# Side chains at the interface of a minibinder for a Leptospira polyketide cyclase family protein

The starting design is a 92-residue minibinder with three helices, and the modelling cannot say with confidence how it sits on its target. That target is a Leptospira protein of the polyketide cyclase/dehydrase and lipid transport family, possibly just one domain of it.

Target sequence: MNPQTIVTSIEIQASPEKIWSIFTDFPKFPSWNPFLKRILGKPAKGGTIIVFDYYFTGVYLPTKALIYELTDSKSISWKGAFPLFFKYMFAGDHRFTFEKITPGRTKFSHTAILTGIMPSLFNSHIQTAVRNSHIKMNQKLKELSEDNF

Starting binder: SGLSEDEEEDLVEALQDVKKDHKDEEKKRLLKFNQKEVKKVFDKVEEMAANPDDDETEEENDEKIYKYALKQFDKFEVLFQKFVAKLVKELQ

Backbone model:
């Protein structure tokens, strides 16, 4: 089965540290994040989280994931699968980077590598909807990070 | 938890052999099962987050929600194994 790789990025007029503080405050995600509707667990390398992803109108694709990379204000990555037994149905490796351009400008990037039977059956409409969900998250993160109050 | 690695591989292979003219129907069944069960957990998590017990710290409530969700995902694994096995049997 061929993996589906989705890469999005956005320039944000804020420091990597400020964006990081927003993106790692998992309890606040339901108030702003249109894609990662809720993350349960702590942002710690080697920690297990439960991620409620929102890819379609009214559909959640939750995963149990391991945070395998976390470097303060630079990167966080996790990989997980749709119910543990069914890693062959849906699995995602999500990589987030916070690249400083200047002290007040950051390039936020999200790479998602989706594998399994479910991603292999996505038609073009579903693939577009998945990519749009990532873009919406990036825009909301930008809005929050650039808000001085 | 109930299946060996060989049994899991056999079940995945059997699901992949489902006839192509049934693929959209199988996708609907899998998505519908997932939506129903996951939404129950998500709604309960939202309720627990909005209504902490009076004597709990925020951290204690978060840990309670996390443990609840982990337990439900173990339950999902068993239910989903049964659902997929039934689906594969119906389509053979």

All structures and outcomes here are predictions from a model, and none has been checked by experiment. Each mutant is made from the best design so far, called the baseline, and is compared with it. Substitutions are always in the binder.

## Helices 2 and 3

What does V45->W, in helix 2, do to the starting design?

The mutant is inferior by the score, so V45 stays. Neither version has a reliable placement on the target, which leaves no contacts to explain the result. Tryptophan is much larger than valine, and one possibility is that the position lacks room for it.

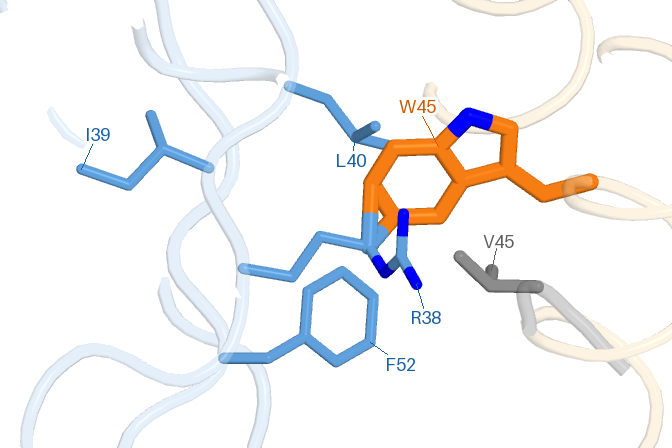
V45->W near target R38, I39, L40 and F52, with the old side chain in gray, the new one in orange and target residues in blue. Here and below, any dashes link polar atoms that lie close in one sampled model; the text goes by what most predictions agree on, which may be fewer bonds.

How does the design fare with L30->Y in helix 2 and E77->R in helix 3 together?

The pair is predicted to be neutral and is not kept. One substitution replaces an aliphatic side chain with an aromatic one, and the other reverses a charge, yet the binder's placement remains uncertain. Their separate effects cannot be read from the joint result.

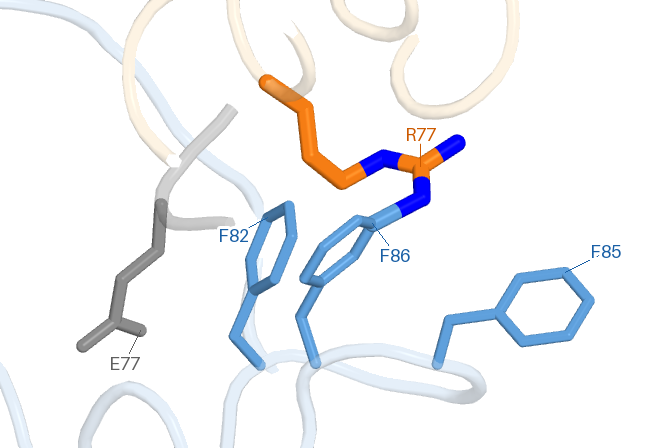
E77->R near target F82, F85 and F86, with the old binder laid onto the new pose.

What follows from adding a hydroxyl in helix 3 through F80->Y?

By the score, the mutant is level with the baseline, and F80 is retained. The mutant does take a defined position, with Y80 resting against target F86 and M89. These hydrophobic residues are natural partners for an aromatic ring, but with no trustworthy earlier pose to compare, the hydroxyl's part is unclear.

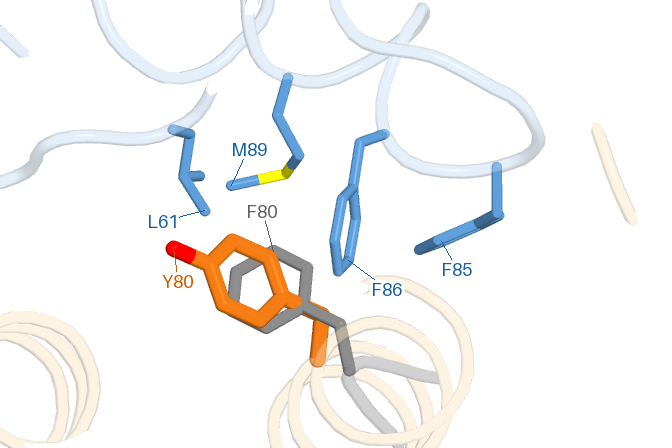
F80->Y beside target L61, F85, F86 and M89, with the old binder superimposed on the new pose.

Does L70->V, also in helix 3, make a difference?

It is predicted to leave binding about the same, and the baseline keeps L70. Valine is still hydrophobic, though shorter and branched closer to the backbone. The binder has no settled position with either residue, so this says little about what the target prefers here.

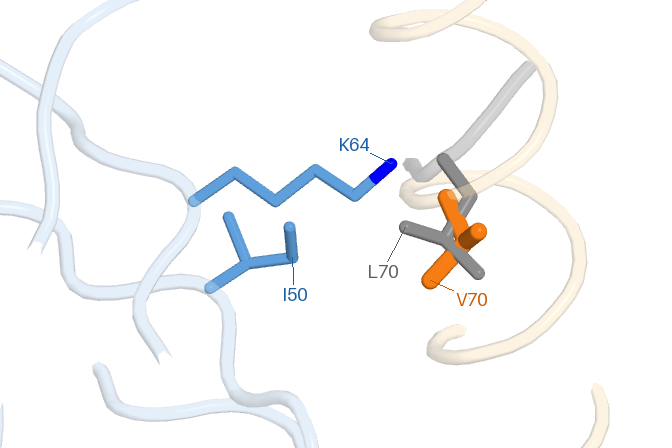
L70->V with target I50 and K64.

Suppose two phenylalanines of helix 3 change at once, as F73->Y and F80->L. What is the result?

The combination is predicted to be neutral, and neither substitution is carried forward from it. Position 73 gains a group able to form hydrogen bonds, while position 80 loses its ring. No dependable interface emerges from which to judge either change.

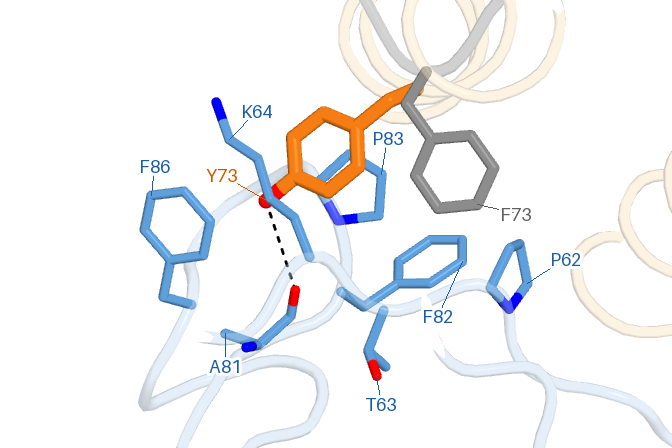
F73->Y among target P62, T63, K64, A81, F82, P83 and F86.

What happens when E46->I replaces an acid in helix 2 with a hydrophobic side chain?

This substitution is predicted to impair binding, so E46 stays. Placement is uncertain both before and after, and contacts therefore offer no explanation. The lost charge may matter, or isoleucine may suit this part of the helix less well.

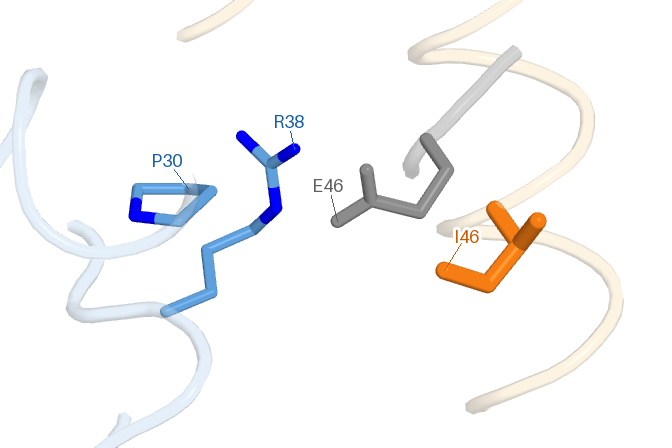
E46->I near target P30 and R38.

How do D62->E and F73->Y, both in helix 3, behave in combination?

The mutant is superior by the score and becomes the baseline, with both substitutions. It also sits in a definite way. Binder E62 lies against target P27 and forms a salt bridge with target R38. Binder Y73 nestles among target I50, T63, K64 and P83 and hydrogen-bonds to the backbone of A81 and F82.

Glutamate reaches one carbon farther than aspartate, and tyrosine adds a polar tip to a ring that can still pack, so either could help. Neither can take the credit alone: D62->E is not tested separately, and F73->Y brings no gain when paired with F80->L.

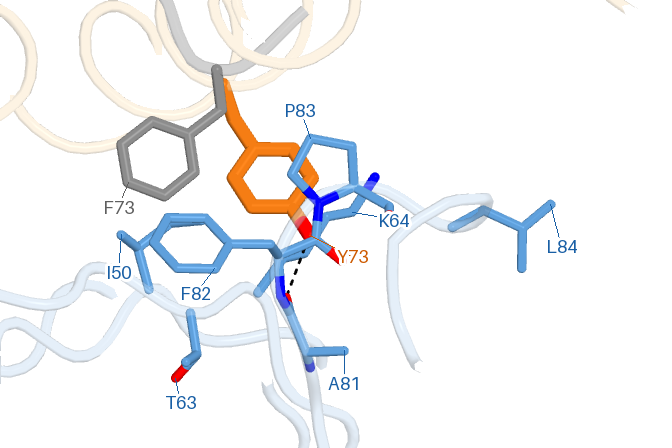
F73->Y surrounded by target I50, T63, K64, A81, F82, P83 and L84.

One helical turn from Y73, what is the effect of A69->I?

It is predicted to be deleterious, and A69 is kept. In the baseline, this alanine only grazes L40 and I50 on the target's strands. With isoleucine, the binder loses its reliable placement altogether. A light contact need not mean spare room, and helix 3 may lie too close to the strands to admit a branched side chain.

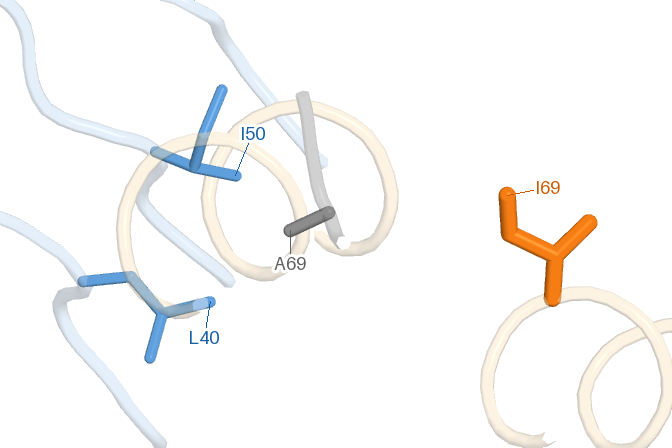
A69->I beside target L40 and I50, with the mutant laid onto the earlier design's pose.

## The two ends of the interface

Does exchanging one isomer for another, L30->I in helix 2, matter?

The score is essentially unchanged, so L30 remains. Leucine brushes target M89, M118 and L121, while isoleucine brushes only the methionines. Such loose hydrophobic contact appears to tolerate either shape.

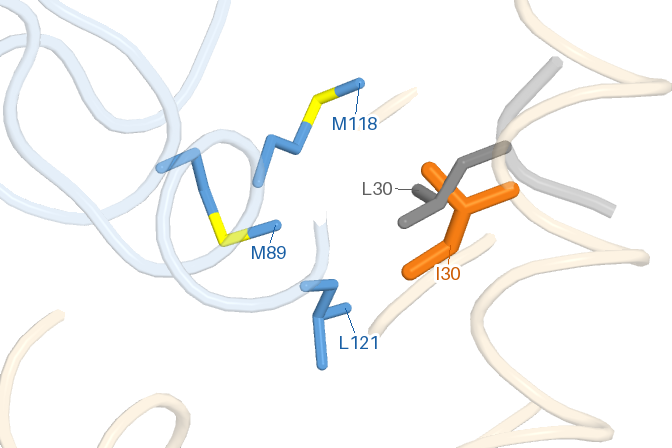
L30->I with target M89, M118 and L121.

In helix 1, what comes of V12->M?

The substitution is predicted to be neutral and is left behind. Valine already rests on target Y88, and the longer methionine reaches target M89 and I117 as well. The wider contact brings no evident gain, perhaps because holding a flexible side chain in place has a cost of its own.

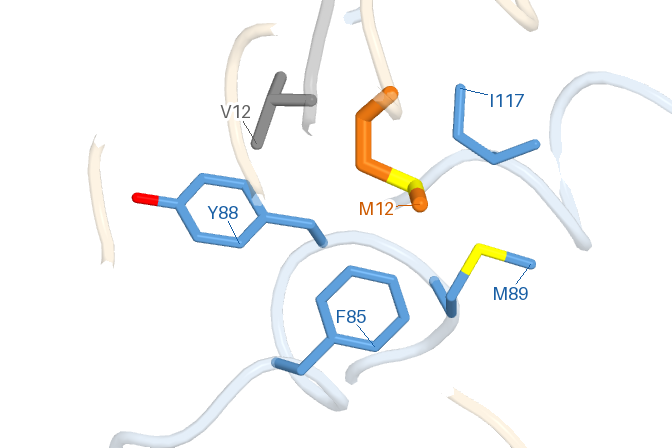
V12->M near target F85, Y88, M89 and I117.

What if E59->Q removes a negative charge from helix 3?

Predicted binding is about the same, and the baseline retains E59. The glutamate forms a salt bridge with K42 in a target loop, whereas glutamine makes no lasting contact with the target. Elsewhere, binder E77 gains contact with target L84. Either the bridge contributes little, as is common for charge pairs exposed to water, or the new contact offsets its loss.

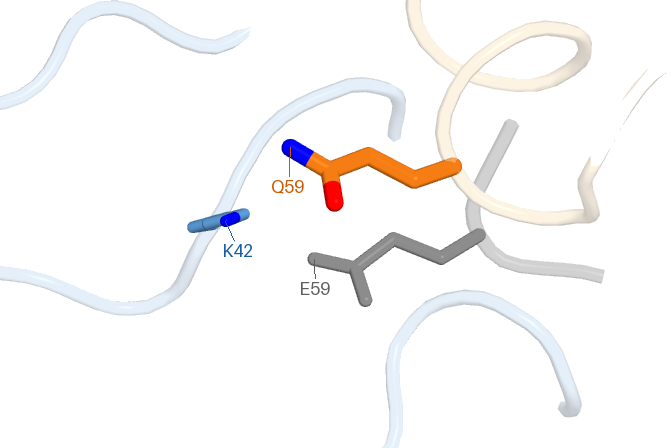
E59->Q and target K42.

How does the design respond to Y66->F in helix 3?

The mutant ties with the baseline by the score, and Y66 stays. Tyrosine lies against target L40 and G41 and hydrogen-bonds to the backbone of target T48. Phenylalanine gives up that bond but keeps the packing and extends it to target T48 and I50. The hydroxyl thus seems dispensable as long as the ring is there.

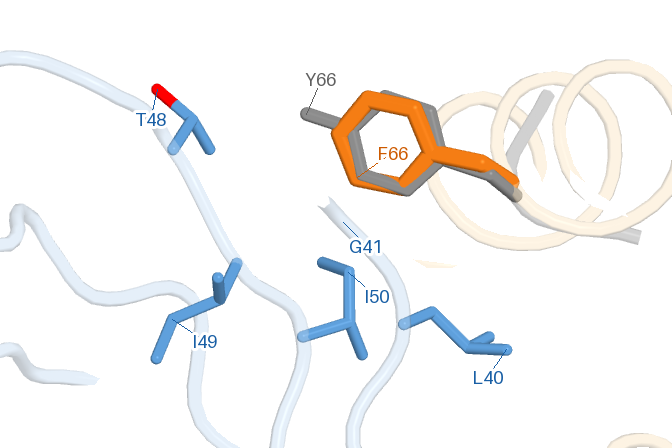
Y66->F against target L40, G41, T48, I49 and I50.

## Along the face of helix 2

What does N34->T do?

It is predicted to improve binding, and T34 joins the baseline. Asparagine packs against target V59 and Y60 and hydrogen-bonds to the Y60 backbone. Threonine instead makes light contact with target F56, L61 and F82. Meanwhile, binder V38 gains contact with target V59 and L61, and binder L11 loses target F85.

A design can therefore give up a hydrogen bond and still come out ahead. The smaller, less polar threonine may suit these hydrophobic neighbours and let the next turn of the helix settle against the target.

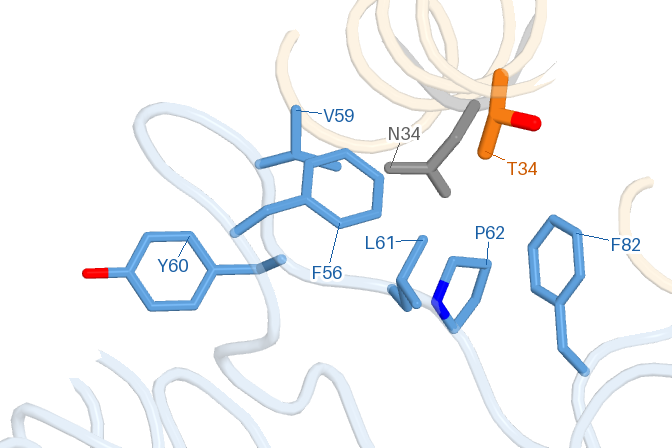
N34->T among target F56, V59, Y60, L61, P62 and F82.

About two turns earlier in the helix, how does E26->V fare?

The mutant is far superior by the score, and V26 is carried forward. Glutamate has no consistent partner on the target, and valine only skims target L121. More changes around it. Binder K23 now meets target L121, binder K27 shifts from L121 to target F122, and binder L11 regains target F85, while binder V38 loses target V59.

Valine's own contact seems too slight to explain so large an effect. A plausible inference is that removing an unpaired charge beside a hydrophobic patch lets the neighbouring side chains fit it better.

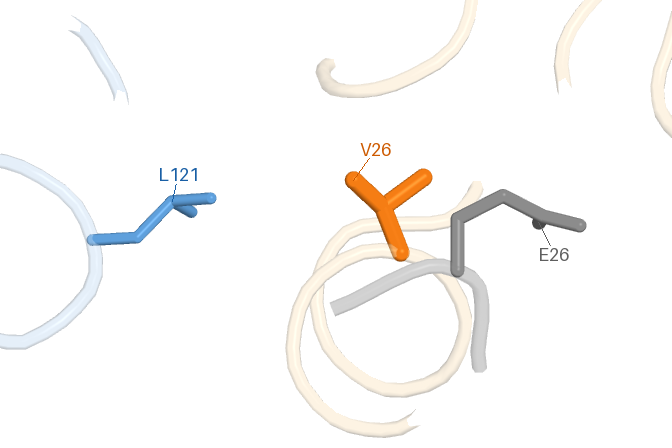
E26->V next to target L121.

What is the outcome of V38->S, which puts a small polar residue in place of a hydrophobic one?

The substitution is predicted to be beneficial and enters the baseline. Valine contacts target L61 and P62, while serine keeps only L61. In the binder's helix 3, F76 picks up target P62, F80 meets target F85, and E77 hydrogen-bonds to the F85 backbone. Binder E59 loses its salt bridge to target K42, and binder Y66 loses contact with target I49 and I50.

The smaller side chain may allow helix 3 to shift toward P62 and F85. No hydrogen bond from serine to the target appears, so size is a likelier cause than polarity.

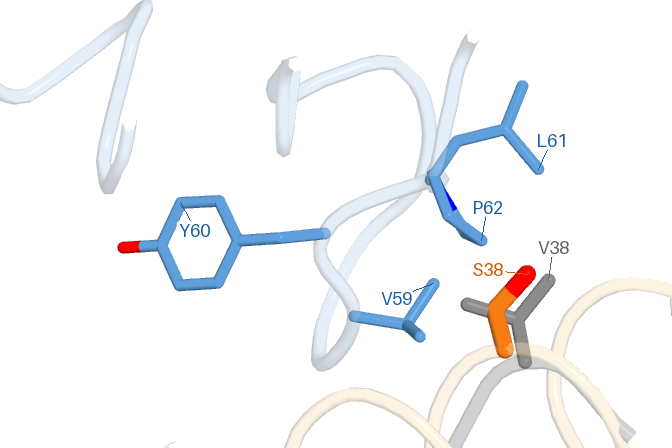
V38->S beside target V59, Y60, L61 and P62.

## Helix 1 and the target's helices

Does K19->I alter the prediction?

Hardly at all: it is predicted to be neutral, and K19 stays. Both side chains rest on target L121, which binder K27 also contacts in the mutant. Lysine has a long hydrocarbon stem, which may already supply the packing that isoleucine offers.

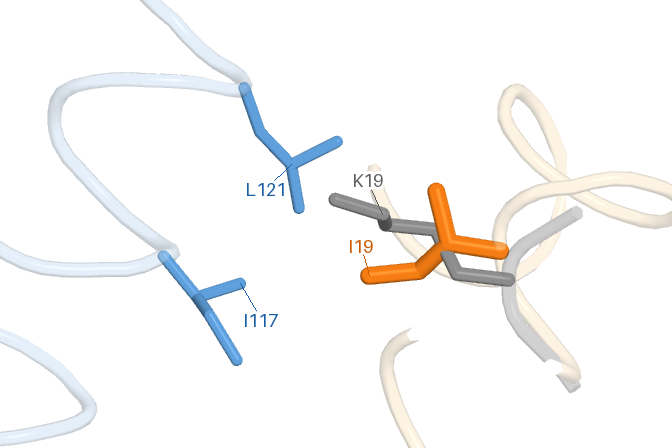
K19->I with target I117 and L121.

Nearer the start of helix 1, what is the effect of E8->I?

Binding is predicted to improve, and this mutant becomes the baseline. Glutamate touches target F85 alone, whereas isoleucine fits against L84, F85 and Y88. Binder L11 and V12 lose their contact with F85, and binder L70 loses target K64. Covering this hydrophobic cluster with a nonpolar side chain, in place of an acid, probably outweighs those losses.

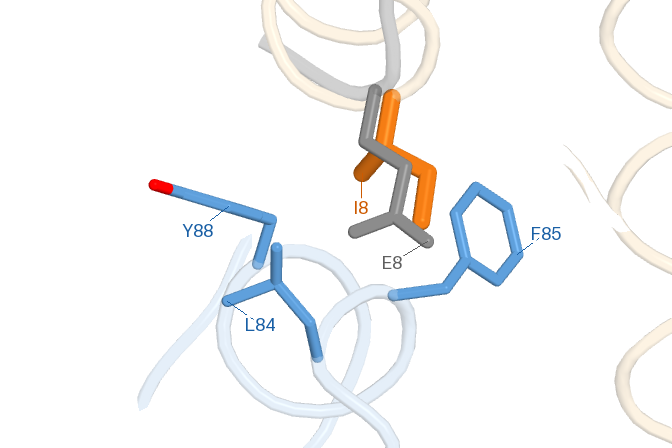
E8->I against target L84, F85 and Y88.

## The whole interface

The best design carries E8->I, E26->V, N34->T, V38->S, D62->E and F73->Y. It is far superior to the start by the score, and its interface is predicted with confidence.

Final binder: SGLSEDEIEDLVEALQDVKKDHKDEVKKRLLKFTQKESKKVFDKVEEMAANPDDDETEEENEEKIYKYALKQYDKFEVLFQKFVAKLVKELQ

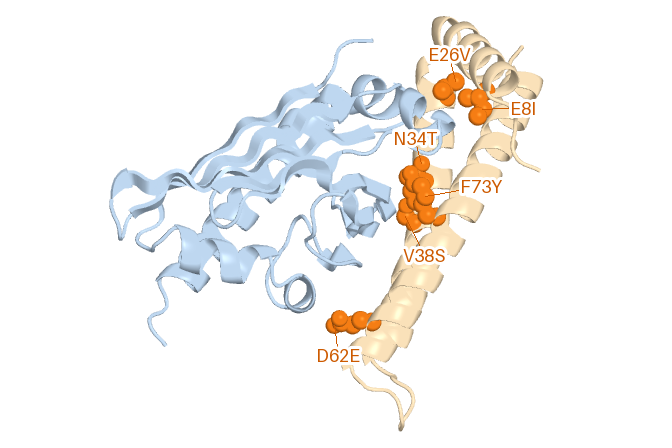
The final complex, with the target in pale blue, the binder in pale orange and the side chains that differ from the start as orange spheres.

The predictions favor a binder that covers the target's hydrophobic helical residues with nonpolar surface. Binder I8, V12 and L15 together meet target L84, F85, Y88, M89 and I117, while binder F76, F80 and V84 cover target L61, P62, F85, F86 and M89. Binder L30 and L31, with K19, K23 and K27, line target M118, L121 and F122. Branched hydrophobic residues are preferred over glutamate at binder position 8 and especially at 26, though extra reach at 12 or extra hydrophobicity at 19 adds nothing evident.

Over the target's strands, the favored design places aromatic rings at binder positions 66 and 73, with Y73 supported only in combination with E62. It has small side chains at binder T34, S38 and A69. Acids remain where they have partners, with binder E46 bridging to target R38 and binder D74 to target K64.

The predictions argue against isoleucine in place of binder A69 or E46, and against tryptophan in place of binder V45, which rests on target F52 in the final complex. They also give no reason to preserve every polar contact, since those made by binder N34, E59 and Y66 can each be lost without a predicted penalty.